Engineer: The target is a DUF6881 domain-containing protein from Pseudomonadota: MEYIDVEWLHQDSNEPVRLVSELDHRRYEIRKLEFFSGGKVGFASQDRNSPGTELGNAEVPSLTEINESLEFNGISISSQTFEILWAAHAVPAA

The starting nanobody, numbered sequentially along its chain, is: QVQLVESGGGLVQAGGSLRLSCAASGSSISNRRVGWYRQAPGKQRELVAAISSSGSTNYADSVKGRFTLSRDNAKNTVYLQMNSLKPEDTAVYYCNVGPFWAYWGQGTQVTVSS

Predicted structure:
């Protein structure tokens, strides 16, 4: 498994500003958090999603390729860091 | 799960026009960024045009003034009008929703003959 944390620089309030993903060995998303500028957080997994957030349908490119675009700033994170974020945010809306 | 289907590709002579469609089902794309990308054989996939949730558009320099991106929310569809086509525009054209790695259609072939 690989874990990435990608900042997306844009002015579109309907798109996430940060995407945190767990990737399988083929680099497909198997869990994802989407953070929006208003503080909303969406989540997706193979068995449940918050409204408006879904797993992608394509292989995620390398961080090197993602970071070639000035819109994105991505880093690798640990599985422990991912699990902390997941536990905090992948819950039913309050 | 959003499903994206591109259509409108084909063979056209240089100087001709095509209109590509990206029809979405399973989820609305009316509030989403939609991008058109193309990939020619042996090349990396490149951004051609994108439309934001607010309707703002941006274009690659190579297509600016020739291609026009538009949205029809009633049909859950985004269009790429391609005018003054050149052989260099020959590629498979893909639509994408959200960040450039997230959701893709299957692609539609555009071939521009000299």
């Amino acid at each position: 498994m690989e874990y990435i944390d990608v900042e997306w620089l844009h002015q579109d309030s309907n798109e996430p500003v940060r995407l945190v993903s767990e990737l399988d060995h083929r680099r497909y998303e198997i869990r994802k958090l989407e953070f929006f500028s208003g503080g909303k957080v969406g989540f997706a997994s193979q068995d449940r999603n918050s409204p408006g957030t879904e797993l992608g349908n394509a292989e995620v490119p390398s961080l090197t390729e993602i970071n070639e675009s000035l819109e994105f700033n991505g880093i690798s994170i640990s599985s422990q860091t991912f699990e902390i974020l997941w536990a905090a945010h992948a819950v039913p809306a309050a | 799960q959003v499903q994206l289907v591109e259509s409108g590709g084909g063979l056209v002579q240089a100087g001709g026009s095509l209109r590509l469609s990206c029809a979405a089902s399973g989820s609305s794309i009316s509030n989403r960024r939609v991008g058109w990308y193309r990939q020619a054989p042996g090349k990396q996939r490149e951004l051609v045009a994108a439309i934001s949730s607010s309707g703002s558009t941006n274009y690659a320099d190579s297509v600016k003034g020739r291609f026009t991106l538009s949205r029809d929310n009633a049909k859950n569809t985004v269009y790429l009008q391609m005018n003054s086509l050149k052989p260099e525009d020959t590629a498979v054209y893909y639509c994408n929703v959200g960040p450039f790695w997230a959701y893709w259609g299957q692609g539609t072939q555009v071939t521009v003959s000299s």

How does it sit?

Analyst: Its CDR3 residues P99, F100 and W101 cover a hydrophobic patch that includes target W8, P61, I66 and F72. Binder residues 102 to 104 follow the target's E54 to A58 loop, while CDR1 and CDR2 meet target D12, N14 and E15. Nothing here was made or tested; all structures and binding effects are predictions.

Engineer: Binder F100 rests on target P61, I66 and F72, and binder Y103 lies along target E54 to G56. Is predicted binding lost with F100K+Y103R?

Analyst: Yes, it declines sharply, and no reliable pose emerges. Replacing both aromatic rings with charged chains probably costs hydrophobic contact, though neither edit can be blamed alone.

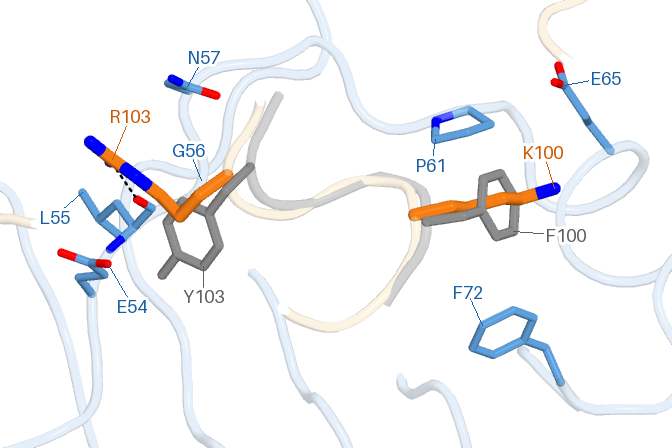
F100K+Y103R near target E54 to N57, P61 and F72, with old side chains gray, new ones orange and target residues blue. Throughout, dashed lines are the polar contacts of just the one model drawn; the text follows the consensus of the predictions, so the two can differ.

Engineer: Tell me if F100L, at that same hydrophobic contact, compromises modelled binding.

Analyst: Yes, it is compromised. Leucine keeps target P61 and F72 but loses I66, so the larger, flat ring probably fills this spot better.

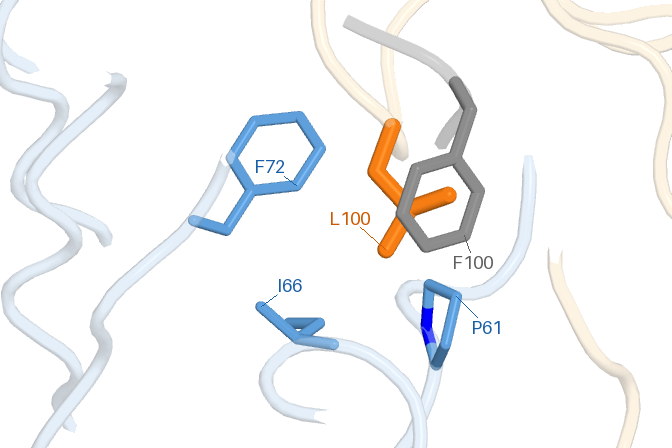
F100L beside target P61, I66 and F72.

Engineer: Binder G98, in CDR3, only grazes target W8 and E15. Any predicted benefit from G98Y?

Analyst: None. It is a severe liability, and the complex cannot be placed with confidence. There is probably too little room for a ring.

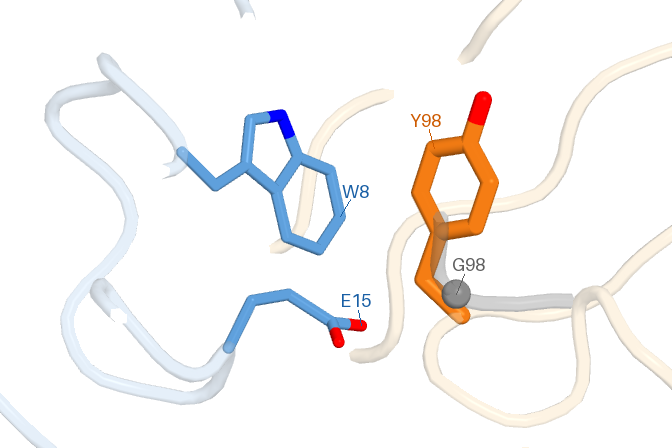
G98Y laid onto the earlier design's pose, with target W8 and E15.

Engineer: Binder R33, in CDR1, touches target W8 and hydrogen-bonds to E15 through its backbone. Binder A102 pairs backbones with target N57. Is R33L+A102E tolerated without loss of predicted affinity?

Analyst: No, much is lost, and the pose is uncertain. Removing a positive charge and adding a negative one may both be unfavorable against this acidic surface.

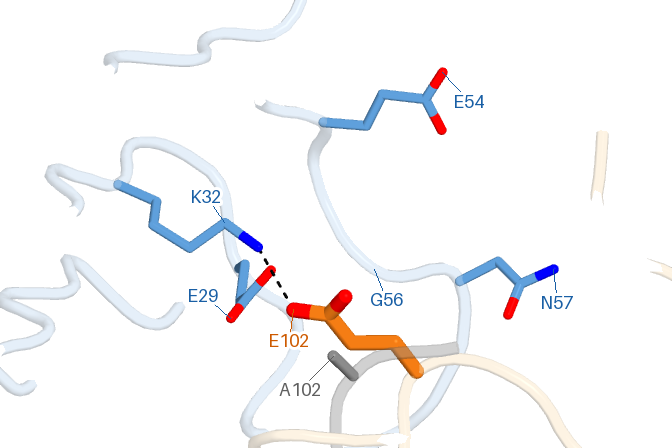
A102E near target E29, K32, E54, G56 and N57.

Engineer: Binder W101 nestles among target V6, L19, V60, P61, I66 and F72. Is W101M a predicted improvement or regression over the running best?

Analyst: A large regression, with no dependable pose. Methionine is hydrophobic too, but likely cannot fill the space of the broad, rigid indole.

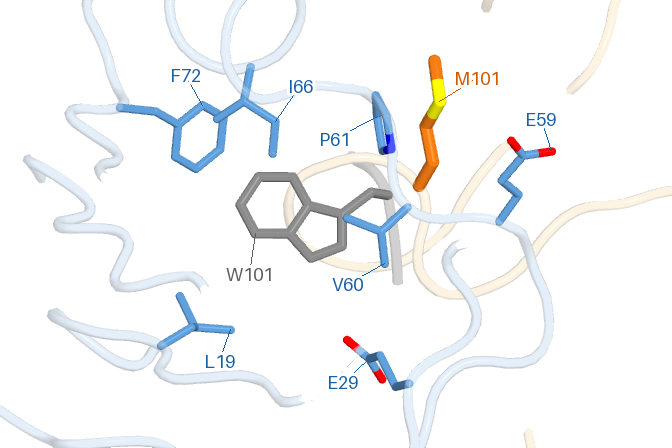
W101M among target L19, V60, P61, I66 and F72.

Engineer: Binder S28 in CDR1 and S54 in CDR2 make no lasting target contact. Following S28I+S54T, how does modelled binding compare with the running best?

Analyst: It is better, and this mutant becomes the running best. Neither new residue touches the target consistently. Binder V2 gains contact with target E54, and binder S53 loses a hydrogen bond to target N14, which leaves the gain without a clear explanation.

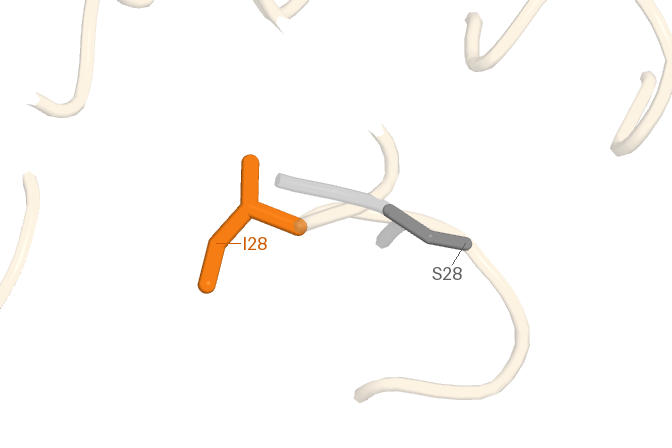
S28I with the old binder laid onto the new pose, and no target residue close enough to draw.

Engineer: Binder R33 still meets target W8 and E15. Is predicted binding lost with R33K?

Analyst: No, it is preserved at about the same level, so the edit is not kept. Lysine retains the W8 contact and backbone bond and forms a salt bridge with target E71. It seems an adequate substitute here.

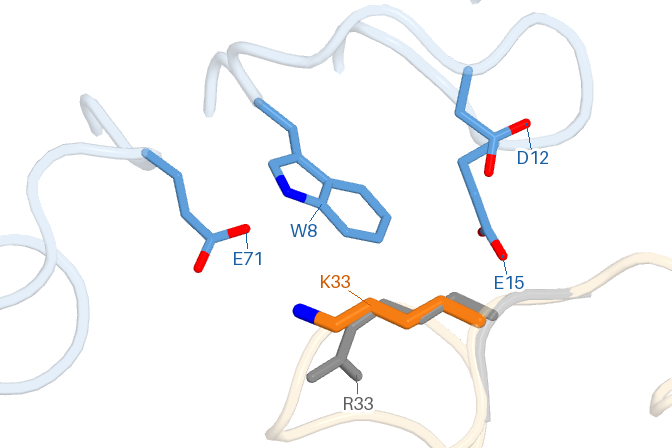
R33K with target W8, D12, E15 and E71.

Engineer: Binder G98 skims target W8 and E15. Binder Y103 lies along target E54 to G56, hydrogen-bonding to the E54 backbone and target K32. Tell me if G98S+Y103W compromises predicted binding.

Analyst: It doesn't; it strengthens it, and both edits carry forward. Serine touches target W8 and hydrogen-bonds to E15. Tryptophan extends to target N57 and bonds to the L55 backbone. Meanwhile, binder R32 trades its salt bridge with target E15 for one with E34, and binder F100 loses target I66. A small polar group and a wider ring plausibly both fit, but their shares are unknown.

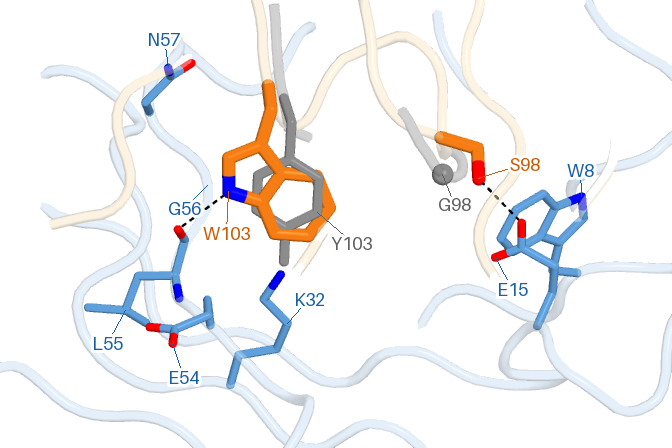
G98S+Y103W with target W8, E15, K32 and E54 to N57.

Engineer: Binder S98 now touches target W8 and bonds to E15. Any predicted benefit from S98E?

Analyst: None. It is a major liability. The W8 contact stays but the hydrogen bond goes, and glutamate probably repels target E15. Together with the tyrosine result, this suggests a site for small, uncharged residues.

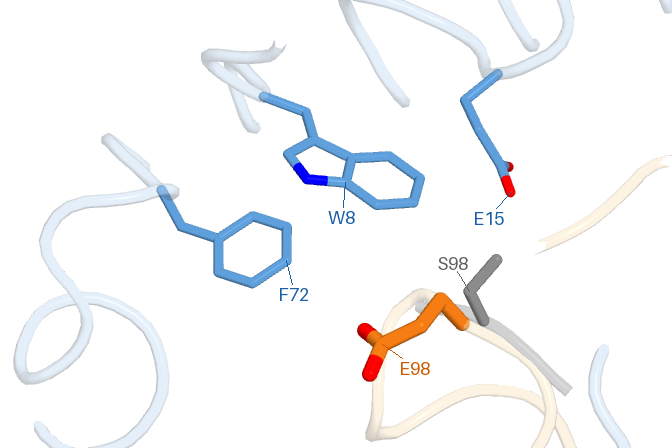
S98E beside target W8, E15 and F72.

Engineer: Binder R32, in CDR1, touches target E15, bridges to E34 and bonds to the G52 backbone. Binder W103 covers target E54 to N57. Is R32K+W103Y tolerated without loss of modelled affinity?

Analyst: No, it falls steeply. Lysine bridges to target E15, abandoning E34 and G52. Tyrosine regains its earlier bonds but loses the N57 contact and L55 bond. Arginine's branched tip may link partners that lysine cannot, though either edit could be responsible.

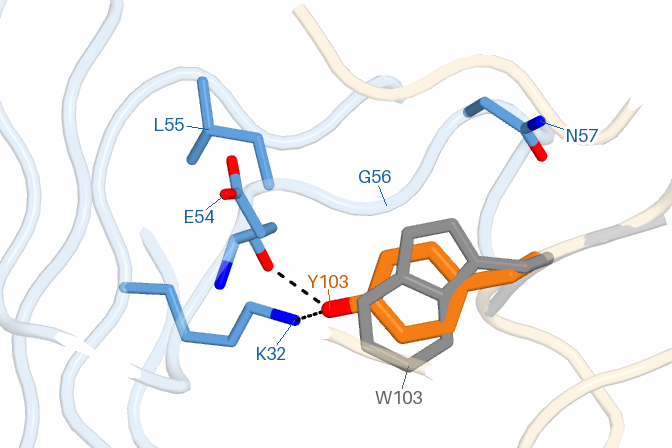
W103Y with target K32 and E54 to N57.

Engineer: Binder A102 pairs with the target N57 backbone, next to binder W103 on that loop. Is A102G+W103Y a predicted improvement or regression?

Analyst: A large regression from the running best. Glycine keeps the backbone bond, but tyrosine lacks the contacts with target L55 and N57. Extra flexibility, a smaller ring or both could explain it.

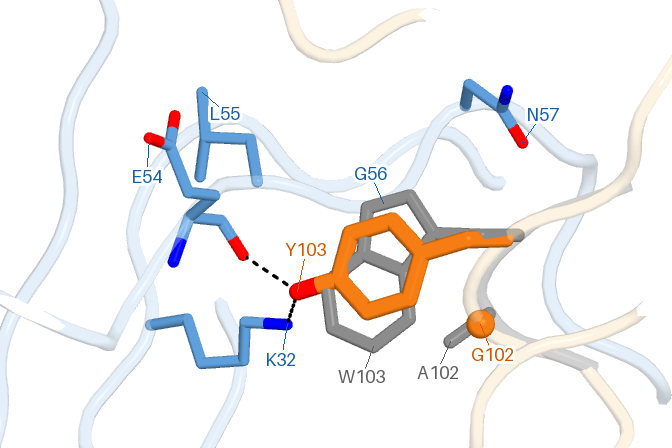
A102G+W103Y with target K32 and E54 to N57.

Engineer: Binder R32 links target E15, E34 and G52, while binder F100 leans on target P61 and F72. Following R32S+F100R, how does predicted binding compare?

Analyst: It is far worse than the running best, and no pose is trustworthy. Serine cannot make the salt bridge, and arginine brings charge to a hydrophobic patch, so both are plausible causes.

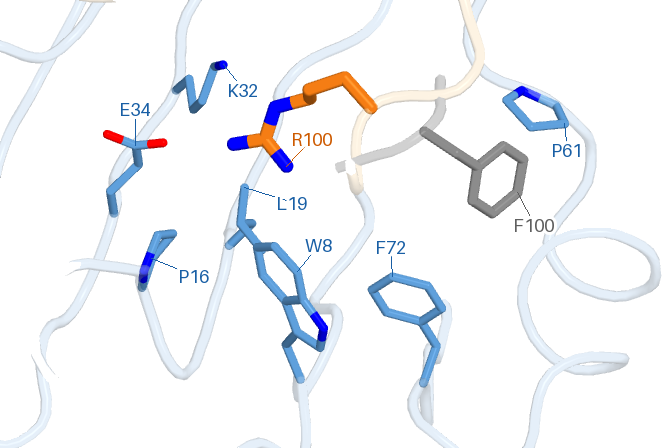
F100R laid onto the earlier design's pose, with target residues including W8, L19, P61 and F72.

Engineer: Binder P99 sits against target W8, L19 and F72. Is modelled binding lost with P99F?

Analyst: Yes, it declines. Phenylalanine touches the same residues and binder W101 gains target V6, but binder S98 loses target W8 and binder F100 loses target F72. Compact, rigid proline probably positions its neighbors better.

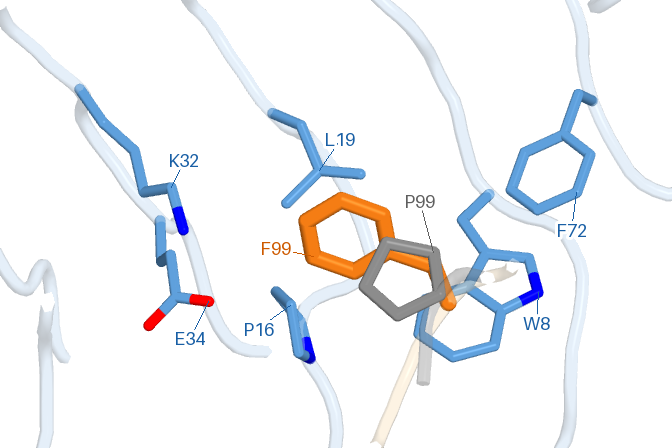
P99F with target W8, P16, L19, K32, E34 and F72.

Engineer: Binder I28 now touches target E54, and binder S53 hydrogen-bonds to target D12 and N14. Tell me if I28V+S53G compromises predicted binding.

Analyst: No, it is essentially intact, and the running best stays. Valine makes no consistent contact, and glycine only brushes target N14. The lost contacts apparently contribute little, perhaps because water can replace bonds at the interface's edge.

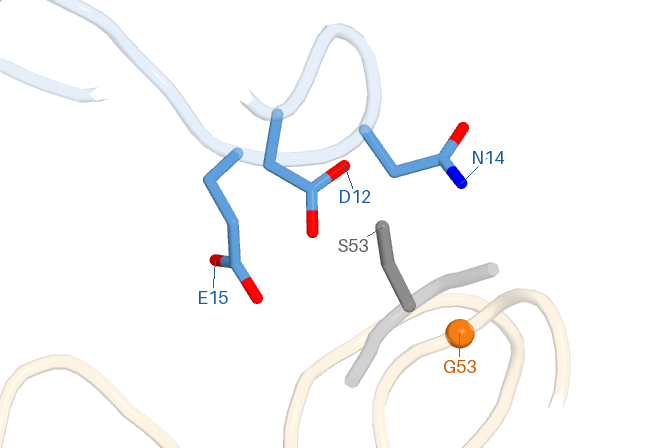
S53G near target D12, N14 and E15.

Engineer: In the running best, binder R33 has lost target W8 and keeps only its backbone bond to E15. Any predicted benefit from R33K in this setting?

Analyst: Yes, a predicted benefit, and it carries forward. Lysine keeps that bond, and binder V2 gains a backbone hydrogen bond to target N57. The local contacts don't explain the gain, but the edit was neutral before G98S+Y103W, so its effect appears to depend on its surroundings.

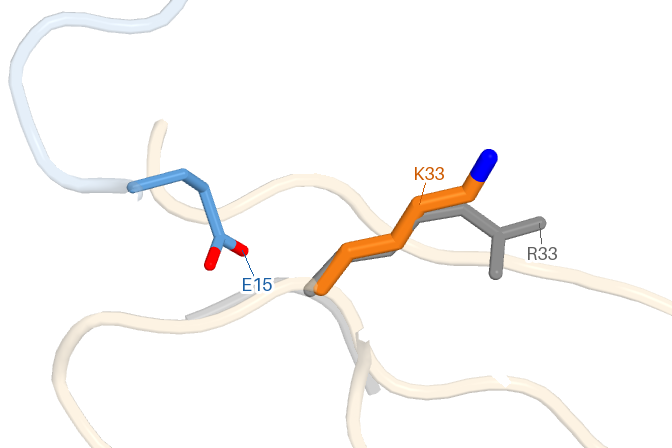
R33K beside target E15.

Engineer: Binder R32 holds target E34 and G52, and both it and binder K33 meet target E15. Is R32K+K33L tolerated without loss of predicted affinity?

Analyst: No, the loss is large. The new lysine bridges only to target E15, and leucine scarcely reaches it. Binder V2 also loses its bond to target N57, and binder S53 lets go of target N14. Disturbing CDR1 may loosen the wider interface, though the edits' effects cannot be separated.

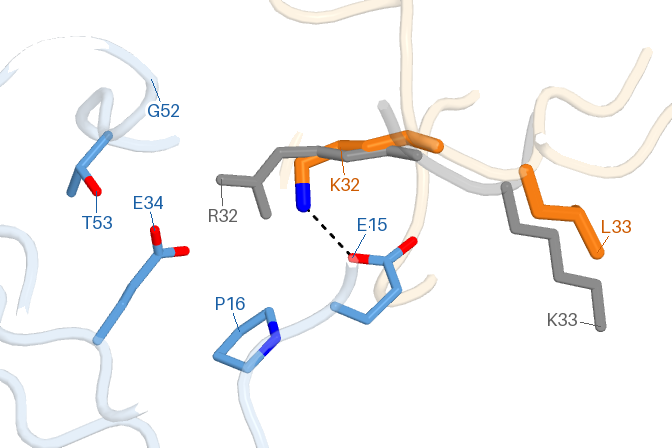
R32K+K33L with target E15, P16, E34, G52 and T53.

Engineer: Binder R32 has those same partners, and binder S53 bonds to target D12 and N14. Is R32K+S53R a predicted improvement or regression?

Analyst: A large regression. The new arginine bridges to target D12, but lysine again gives up target E34 and G52, and binder Q1 and I28 lose contacts. R32K recurs in poor mutants, which makes it suspect, although it never appears alone.

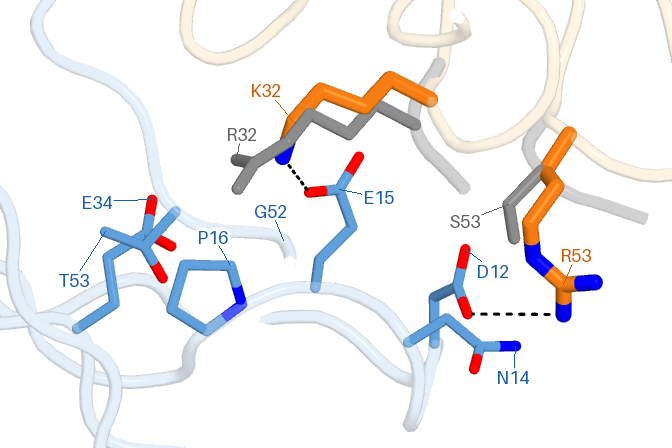
R32K+S53R with target D12, N14, E15, P16, E34, G52 and T53.

Engineer: Take binder R32, bridging to target E34, and binder P99, against target W8, L19 and F72. Following R32I+P99L, how does modelled binding compare?

Analyst: It is much worse than the running best, without a credible pose. Isoleucine cannot supply arginine's polar bonds, and leucine may unsettle the loop that proline shapes.

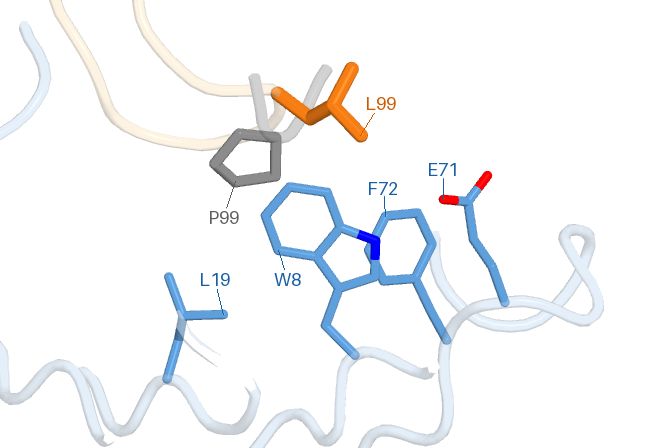
P99L near target W8, L19, E71 and F72.

Engineer: Which design is best overall?

Analyst: The one carrying S28I+R33K+S54T+G98S+Y103W. It has a confidently modelled interface and is predicted to bind far better than the start: QVQLVESGGGLVQAGGSLRLSCAASGSIISNRKVGWYRQAPGKQRELVAAISSTGSTNYADSVKGRFTLSRDNAKNTVYLQMNSLKPEDTAVYYCNVSPFWAWWGQGTQVTVSS

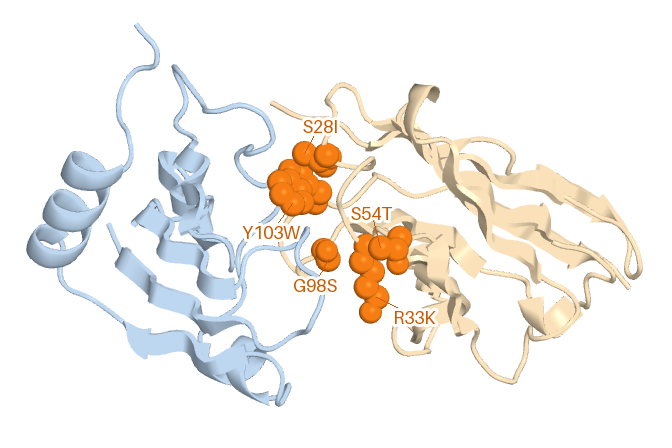
The final complex, target pale blue and binder pale orange, with side chains that differ from the start as orange spheres.

Engineer: What does this target want from a binder?

Analyst: The predictions favor a hydrophobic CDR3 core: proline at 99, phenylalanine at 100 and tryptophan at 101, together covering target W8, L19, V60, P61, I66 and F72. Single edits support each choice.

They also favor a small, uncharged residue at binder 98, with serine able to bond to target E15, and alanine at 102 and tryptophan at 103 along the target's E54 to N57 loop. In CDR1 they favor arginine at 32, reaching target E34 and G52, and a positive residue at 33, preferably lysine alongside S98 and W103. The evidence for 32, 102 and 103 comes only from paired edits. Binder 28 and 53 look more forgiving, and any role of T54 is unexplained.

They disfavor bulk or negative charge at 98, a large ring at 99, and smaller or charged side chains in place of the CDR3 aromatics. Every mutant that gives up binder R32 is predicted to bind far worse, even when it forms a new salt bridge.